Interviewer: The target is an ImmA/IrrE family metallo-endopeptidase from Phycisphaerae.

Its sequence is: MKTSYAVRVKRWRRSMSGCAWRTDYESGRSINWIEAPMPRTPISLAIFLHEVGHHAVGFQRYKRRCEEEYHVWLWAIEKMRELGIEPDERVLRRFDLSMRYAVGKALRRGVKNLPESLMQFAPPEAASPEAASPAA

The starting 70-residue minibinder is: DEIIYAIIVKNDDGSFTVYLFLKSGDLLRDYFSPDTDIDEIIKRYSEDNNVYVLVLSEEEAKEFLKKLKR

The predicted pose of the binder on its target:
């Protein structure tokens, strides 16, 4: 168990989704929480590791939310491979869809100068919105 | 211990911090990963009908908590 980011599971989810959060006490103690599916398949393991990855990478290490997501996914995939489990097509598709969502949101909010590692996930039309001049 | 208030604050980077005021008078802070939408956070704390869920600015949250603590 990792002491600096030891993770506790609050609840196992039935869906292929998760959540990561940290509880800080006035004493200075912290608890690292996740909710995730129980890891039984490559995809459920990837989602579980993604939530653990938020704690392992560290909240707010990156200024942009899509940057944190990218590095958390890379961490999760690396950990799958360390466990001897190759990310299958379902895992790689989930990674792609999650990153397309995160990068798309960043571009719609006007974030500029994303690195090529993130721009690979940008939708083609998000970079050049057609007729984007409604006055109200 | 039981939560009385869950005070949701949006951080500068768009992530959320939730201050939890307990019946005991203790204060906890939940910091959520940046991919967590406010609707999921609201739903999480609203499932307990005894919890008052508030969305406040950081300054408003500090003032609110200051009045509660003593």
């Amino acid at each position: 168990m990792k002491t600096s980011y030891a993770v506790r599971v609050k609840r196992w989810r039935r869906s292929m989704s998760g959540c990561a959060w940290r509880t800080d006490y006035e004493s200075g103690r912290s608890i690292n929480w996740i909710e995730a599916p129980m890891p039984r398949t490559p995809i459920s393991l990837a989602i579980f590791l993604h939530e653990v990855g938020h704690h392992a990478v560290g909240f707010q290490r990156y200024k942009r939310r899509c940057e944190e997501e990218y590095h958390v996914w890379l961490w999760a995939i690396e950990k799958m491979r360390e466990l001897g489990i190759e990310p299958d097509e379902r895992v790689l598709r989930r990674f792609d869809l999650s990153m397309r969502y995160a990068v798309g949101k960043a571009l719609r909010r006007g974030v500029k100068n994303l690195p090529e590692s993130l721009m690979q996930f940008a939708p083609p039309e998000a970079a050049s919105p057609e007729a984007a001049s409604p006055a109200a | 211990d039981e939560i009385i208030y869950a005070i949701i604050v949006k951080n500068d980077d768009g992530s959320f911090t939730v201050y939890l005021f307990l019946k005991s008078g203790d204060l906890l802070r939940d910091y959520f990963s940046p991919d967590t939408d406010i609707d999921e956070i609201i739903k999480r704390y609203s499932e307990d009908n005894n919890v008052y869920v508030l969305v406040l600015s950081e300054e408003e949250a500090k003032e609110f908590l200051k009045k509660l603590k003593r």

Where is the binding site?

Designer: The binder's third strand pairs, backbone to backbone, with target strand C19 to Y25. The following binder loop reaches target helix residues H54, R65, E68 and E69. These structures and all outcomes come from computation, with no experimental measurement.

Interviewer: Each round mutates the best binder so far, the template. What do D13H, D30V and T36L do in round one?

Designer: On the pairing strand, D30 lies against target W21 and hydrogen-bonds to target T23; loop residues D13 and T36 only graze the target. The variant ranks worse. L36 meets target C19 and H13 has no steady partner. V30 keeps target W21 but loses the hydrogen bond, one plausible cost.

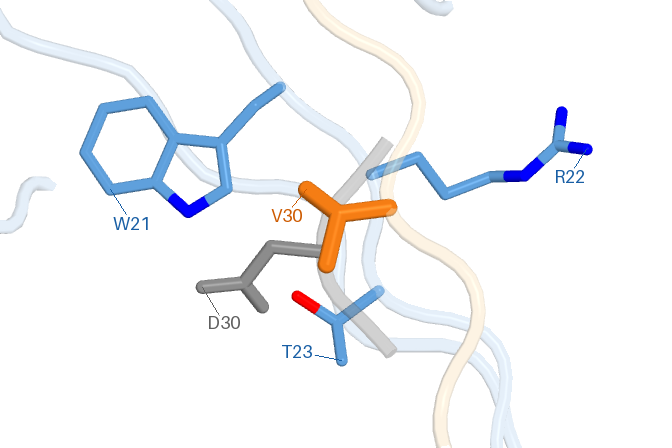
D30V beside target W21, R22 and T23, with the old side chain gray, the new orange and target residues blue. Each close-up shows one of several predicted models, with close polar atoms joined by dashes; the description keeps to bonds found in a majority of the models.

Interviewer: What about L27T, D30P and E40D?

Designer: Besides D30's contacts, L27 touches target E26, and helix residue E40 salt-bridges target R13. Computed binding goes down sharply, with no reliable placement of the binder. Proline may distort the pairing strand, though its effect isn't isolated.

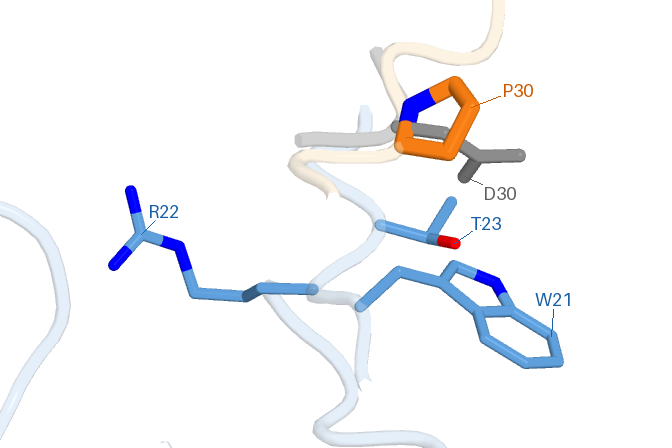
D30P beside target W21, R22 and T23.

Interviewer: And L28I, R29K and S33A?

Designer: L28 rests on target T23 and Y25, and R29 salt-bridges target D24. Loop residue S33 hydrogen-bonds to target A20's backbone, beside target H54 and F59. This ranks far lower, and the complex becomes uncertain. Losing serine's hydroxyl could contribute.

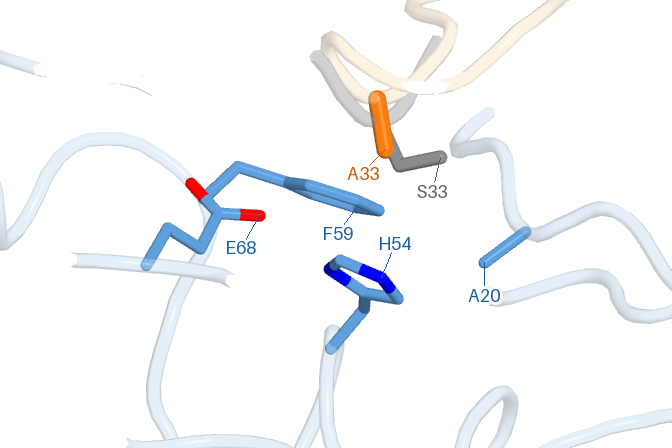
S33A with target A20, H54, F59 and E68.

Interviewer: Round four tries R29S, D30H and Y31E.

Designer: These run along target W21 to D24, with Y31 also against target F59 and Q60. The modelled interface deteriorates. H30 keeps a hydrogen bond to target T23, and E31 salt-bridges target R22. However, E31 also sits near negative target D24, whose salt bridge S29 cannot maintain, which may outweigh the gain.

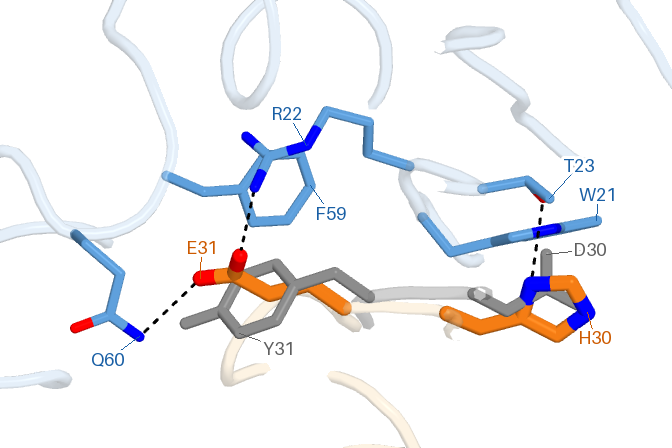
Y31E and D30H with target W21, R22, T23, F59 and Q60.

Interviewer: How does D26E fare alone?

Designer: Binder D26, early in the pairing strand, sits near the like-charged target E26. The mutation is predicted to boost binding and enters the template. The longer side chain now lies against target E26, to which binder L27's backbone gains a hydrogen bond. Extra reach probably improves the fit despite the charges.

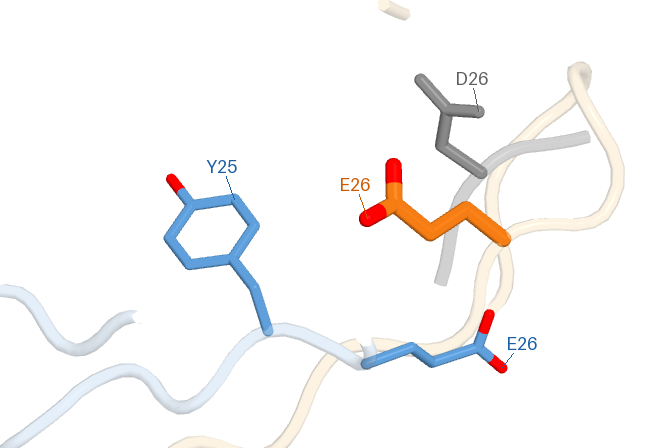
D26E beside target Y25 and E26.

Interviewer: And D30T?

Designer: D30 still contacts target W21 and T23. Threonine ranks lower. It keeps both the packing and the hydrogen bond, so the contacts don't explain the difference.

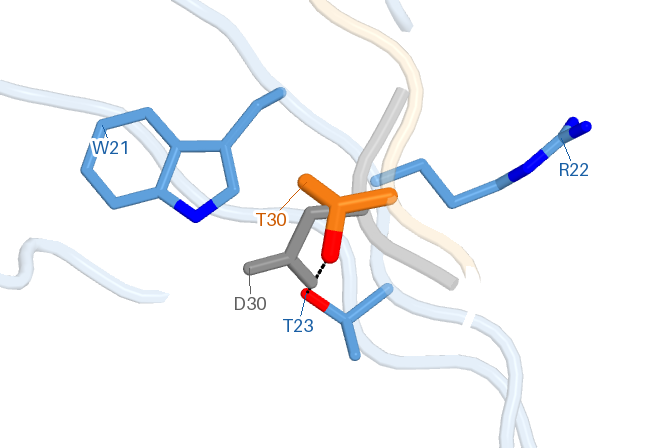
D30T beside target W21, R22 and T23.

Interviewer: Round seven combines D13E, L28M and E40R.

Designer: In this template D13 contacts target R65 and R109, L28 covers target T23 and Y25, and E40 pairs with target R13. Computed binding goes down steeply. M28 retains its partners, but E13 loses both arginines, and R40 faces target R13 with a like charge. Exchanging attraction for repulsion likely contributes.

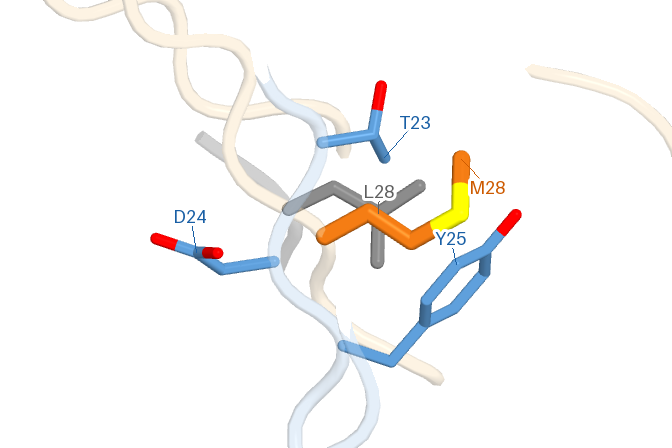
L28M with target T23, D24 and Y25.

Interviewer: What happens with S15M, D30L and P34T?

Designer: S15, on the second strand, grazes target R65; D30 meets target W21 and T23; loop residue P34 nestles against target H54, R65 and E68. The ranking is essentially unchanged, so the template stays. M15 leans on target R65 and T34 hydrogen-bonds to target E69, perhaps offsetting the hydrogen bond L30 lacks.

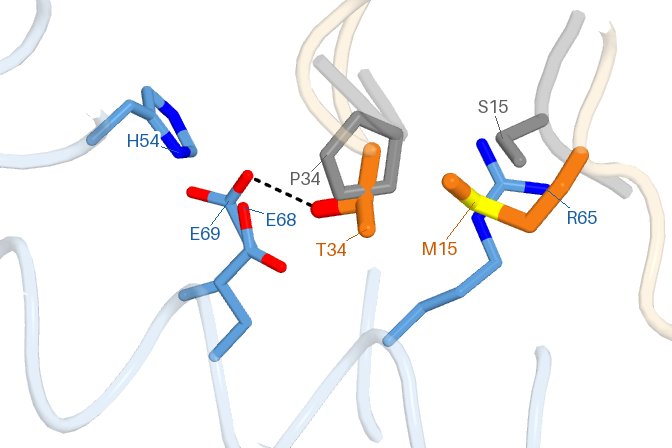
P34T and S15M with target H54, R65, E68 and E69.

Interviewer: Next come F32Y, D37Y and K69R.

Designer: Strand residue F32 covers target C19 and W21, loop residue D37 currently lacks a steady partner, and K69, on the second helix, salt-bridges target E26. The modelled interface improves, and all three carry forward. Y32 and R69 preserve those contacts, while Y37 packs against and hydrogen-bonds to target Y101. That added contact is a plausible reason, though unseparated from the other mutations.

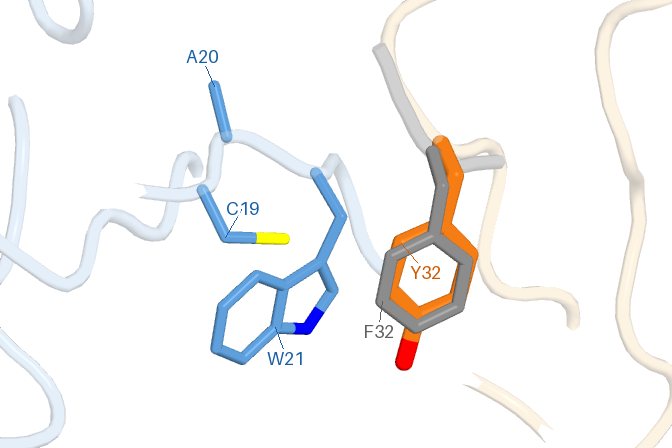
F32Y beside target C19, A20 and W21.

Interviewer: Round ten brings E26R, Y32V and P34K.

Designer: Binder E26 now only brushes target Y25 and E26, Y32 covers target C19 and W21, and P34 meets target R65 and E68. The design ranks far worse, without a dependable bound arrangement. Removing an aromatic ring and placing lysine near target R65 could both hurt.

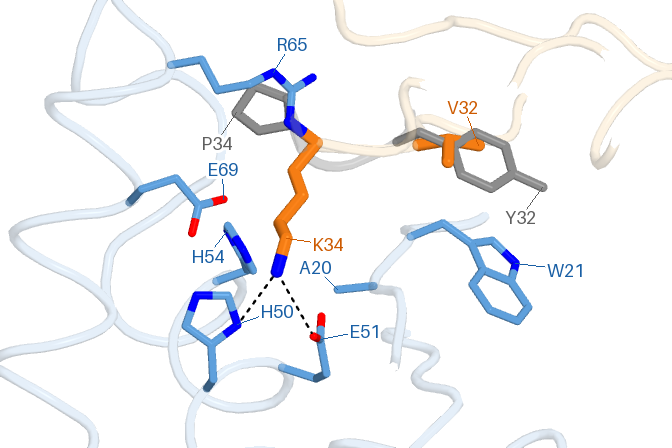
P34K and Y32V with target residues including W21, H54, R65 and E69.

Interviewer: What does L27K do by itself?

Designer: L27 lies against target E26. Lysine is predicted to diminish binding greatly. It still touches that glutamate but forms no salt bridge, while binder R69 loses its own and P34 loses its backbone hydrogen bond to target R65. A second positive charge may disturb the existing pairing.

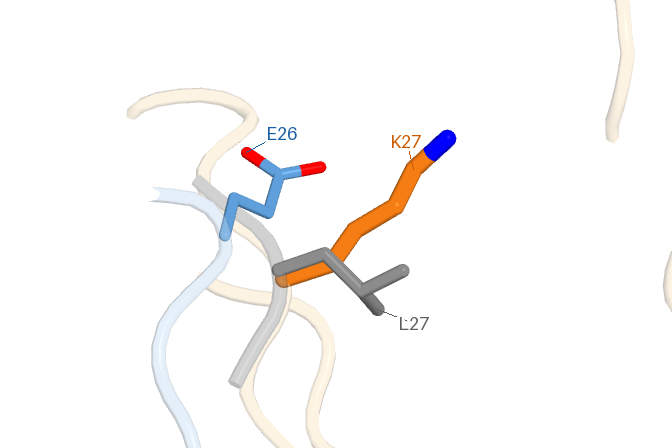
L27K beside target E26.

Interviewer: How about S15G, R29K and Y37D?

Designer: S15 has no stable contact, R29 pairs with target D24, and Y37 engages target Y101. Computed binding goes down. G15 skims target R65, K29 keeps the backbone pairing without the salt bridge, and D37 loses target Y101. Either loss could matter.

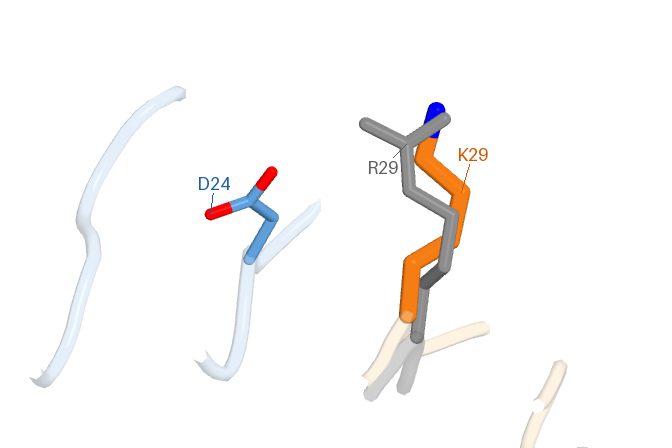
R29K beside target D24.

Interviewer: Round thirteen tries E26V, L28K and R29H.

Designer: Binder E26 makes only glancing contact, while L28 and R29 span target T23 to Y25. The modelled interface deteriorates markedly. V26 has no steady partner; K28 hydrogen-bonds to target Y25, and H29 to target D24's backbone. Those bonds may not make up for R29's lost salt bridge.

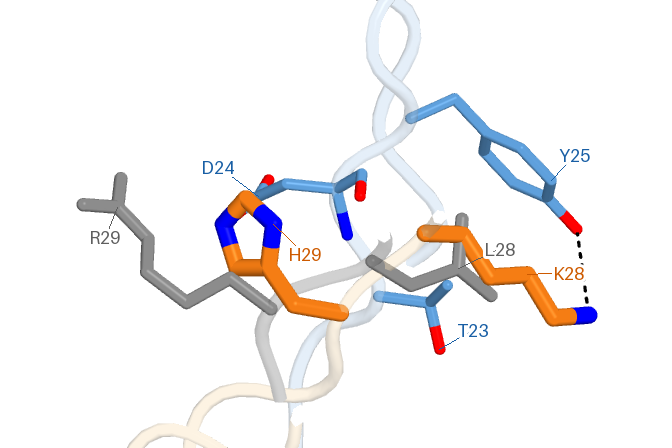
R29H and L28K with target T23, D24 and Y25.

Interviewer: And D13L, L28A and Y37K?

Designer: D13 brushes target K63 and R65, L28 meets target T23 and Y25, and Y37 holds target Y101. Computed binding stays about level, leaving the template unchanged. L13 remains peripheral, A28 keeps only target Y25, and both the target Y101 contact and R29's salt bridge disappear. New contacts from binder L22 and E26 to target Y25 may compensate.

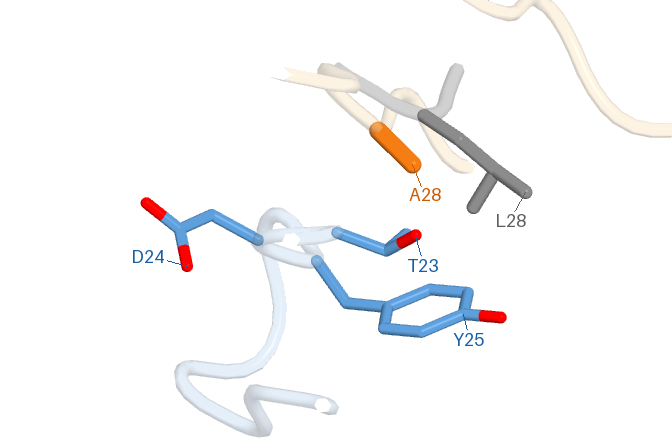
L28A with target T23, D24 and Y25.

Interviewer: What of L27F, D35S and R44A?

Designer: L27 touches target E26, and loop residue D35 sits near acidic target E51 and E69. From the first helix, R44 rests on target W21 and salt-bridges target E35. This ranks far lower, and no trustworthy complex emerges. Losing R44's contacts might outweigh any relief of repulsion at D35.

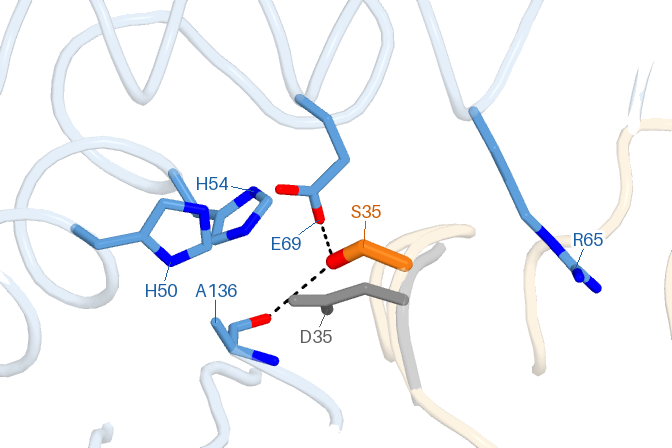
D35S with target residues including H50, H54, R65 and E69.

Interviewer: Round sixteen is E2R.

Designer: E2, in a loop at the binder's start, makes no lasting target contact. The variant ranks about the same and isn't kept. R2 finds no partner either, presumably why reversing the charge matters little.

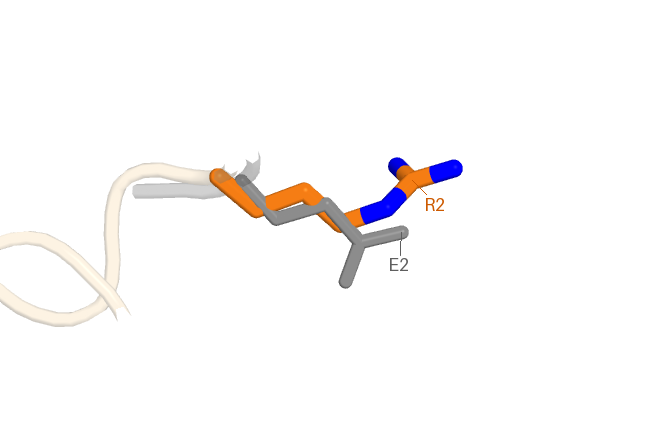
E2R, with no target residue close enough to draw.

Interviewer: And D13N, K23E and L28I?

Designer: D13 skims target K63 and R65, loop residue K23 has no steady partner, and L28 rests on target T23 and Y25. The design ranks better and becomes the template. N13 only grazes the target, E23 stays unengaged, and I28 keeps just target Y25, so the contacts leave this gain unexplained.

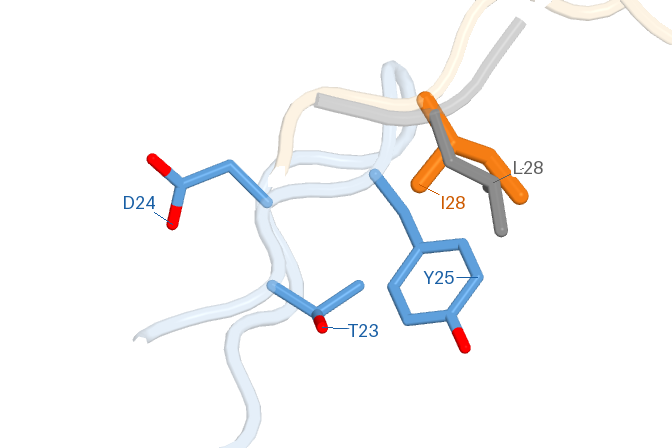
L28I with target T23, D24 and Y25.

Interviewer: Which design is best overall?

Designer: That one, carrying D13N, K23E, D26E, L28I, F32Y, D37Y and K69R. It ranks far higher than the start, with a confidently predicted interface.

Its sequence is: DEIIYAIIVKNDNGSFTVYLFLESGELIRDYYSPDTYIDEIIKRYSEDNNVYVLVLSEEEAKEFLKKLRR

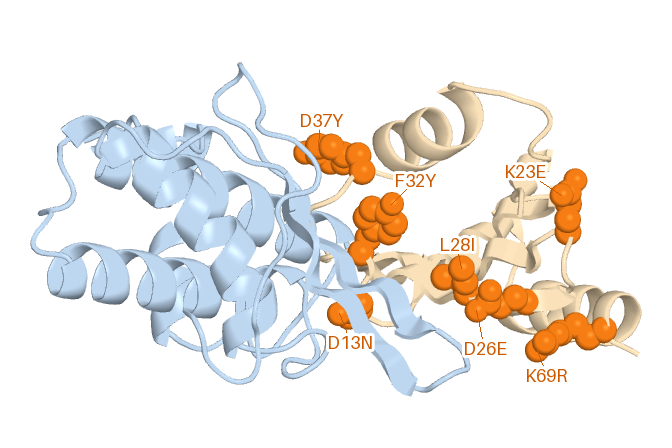
The final complex, target pale blue and binder pale orange, with side chains that differ from the start as orange spheres.

Interviewer: So what does this target want from a binder?

Designer: The predictions favor backbone pairing from binder positions 29, 31 and 33 to target D24, R22 and A20. Single mutations support glutamate over aspartate at binder 26, leucine over lysine at 27, and aspartate over threonine at 30.

Grouped mutations suggest, less firmly, an aliphatic residue at 28 against target Y25, arginine at 29 for target D24, aromatic rings at 31 and 32 for target F59 and W21, and serine at 33. Tyrosine at 37 reaches target Y101, though that contact appears replaceable. Around this core, binder E40, R44 and R69 supply opposite charges for target R13, E35 and E26.

The predictions disfavor lysine at 27 and, more tentatively, proline within the pairing strand, a positive charge facing target R13, and small side chains at binder 32 or 44.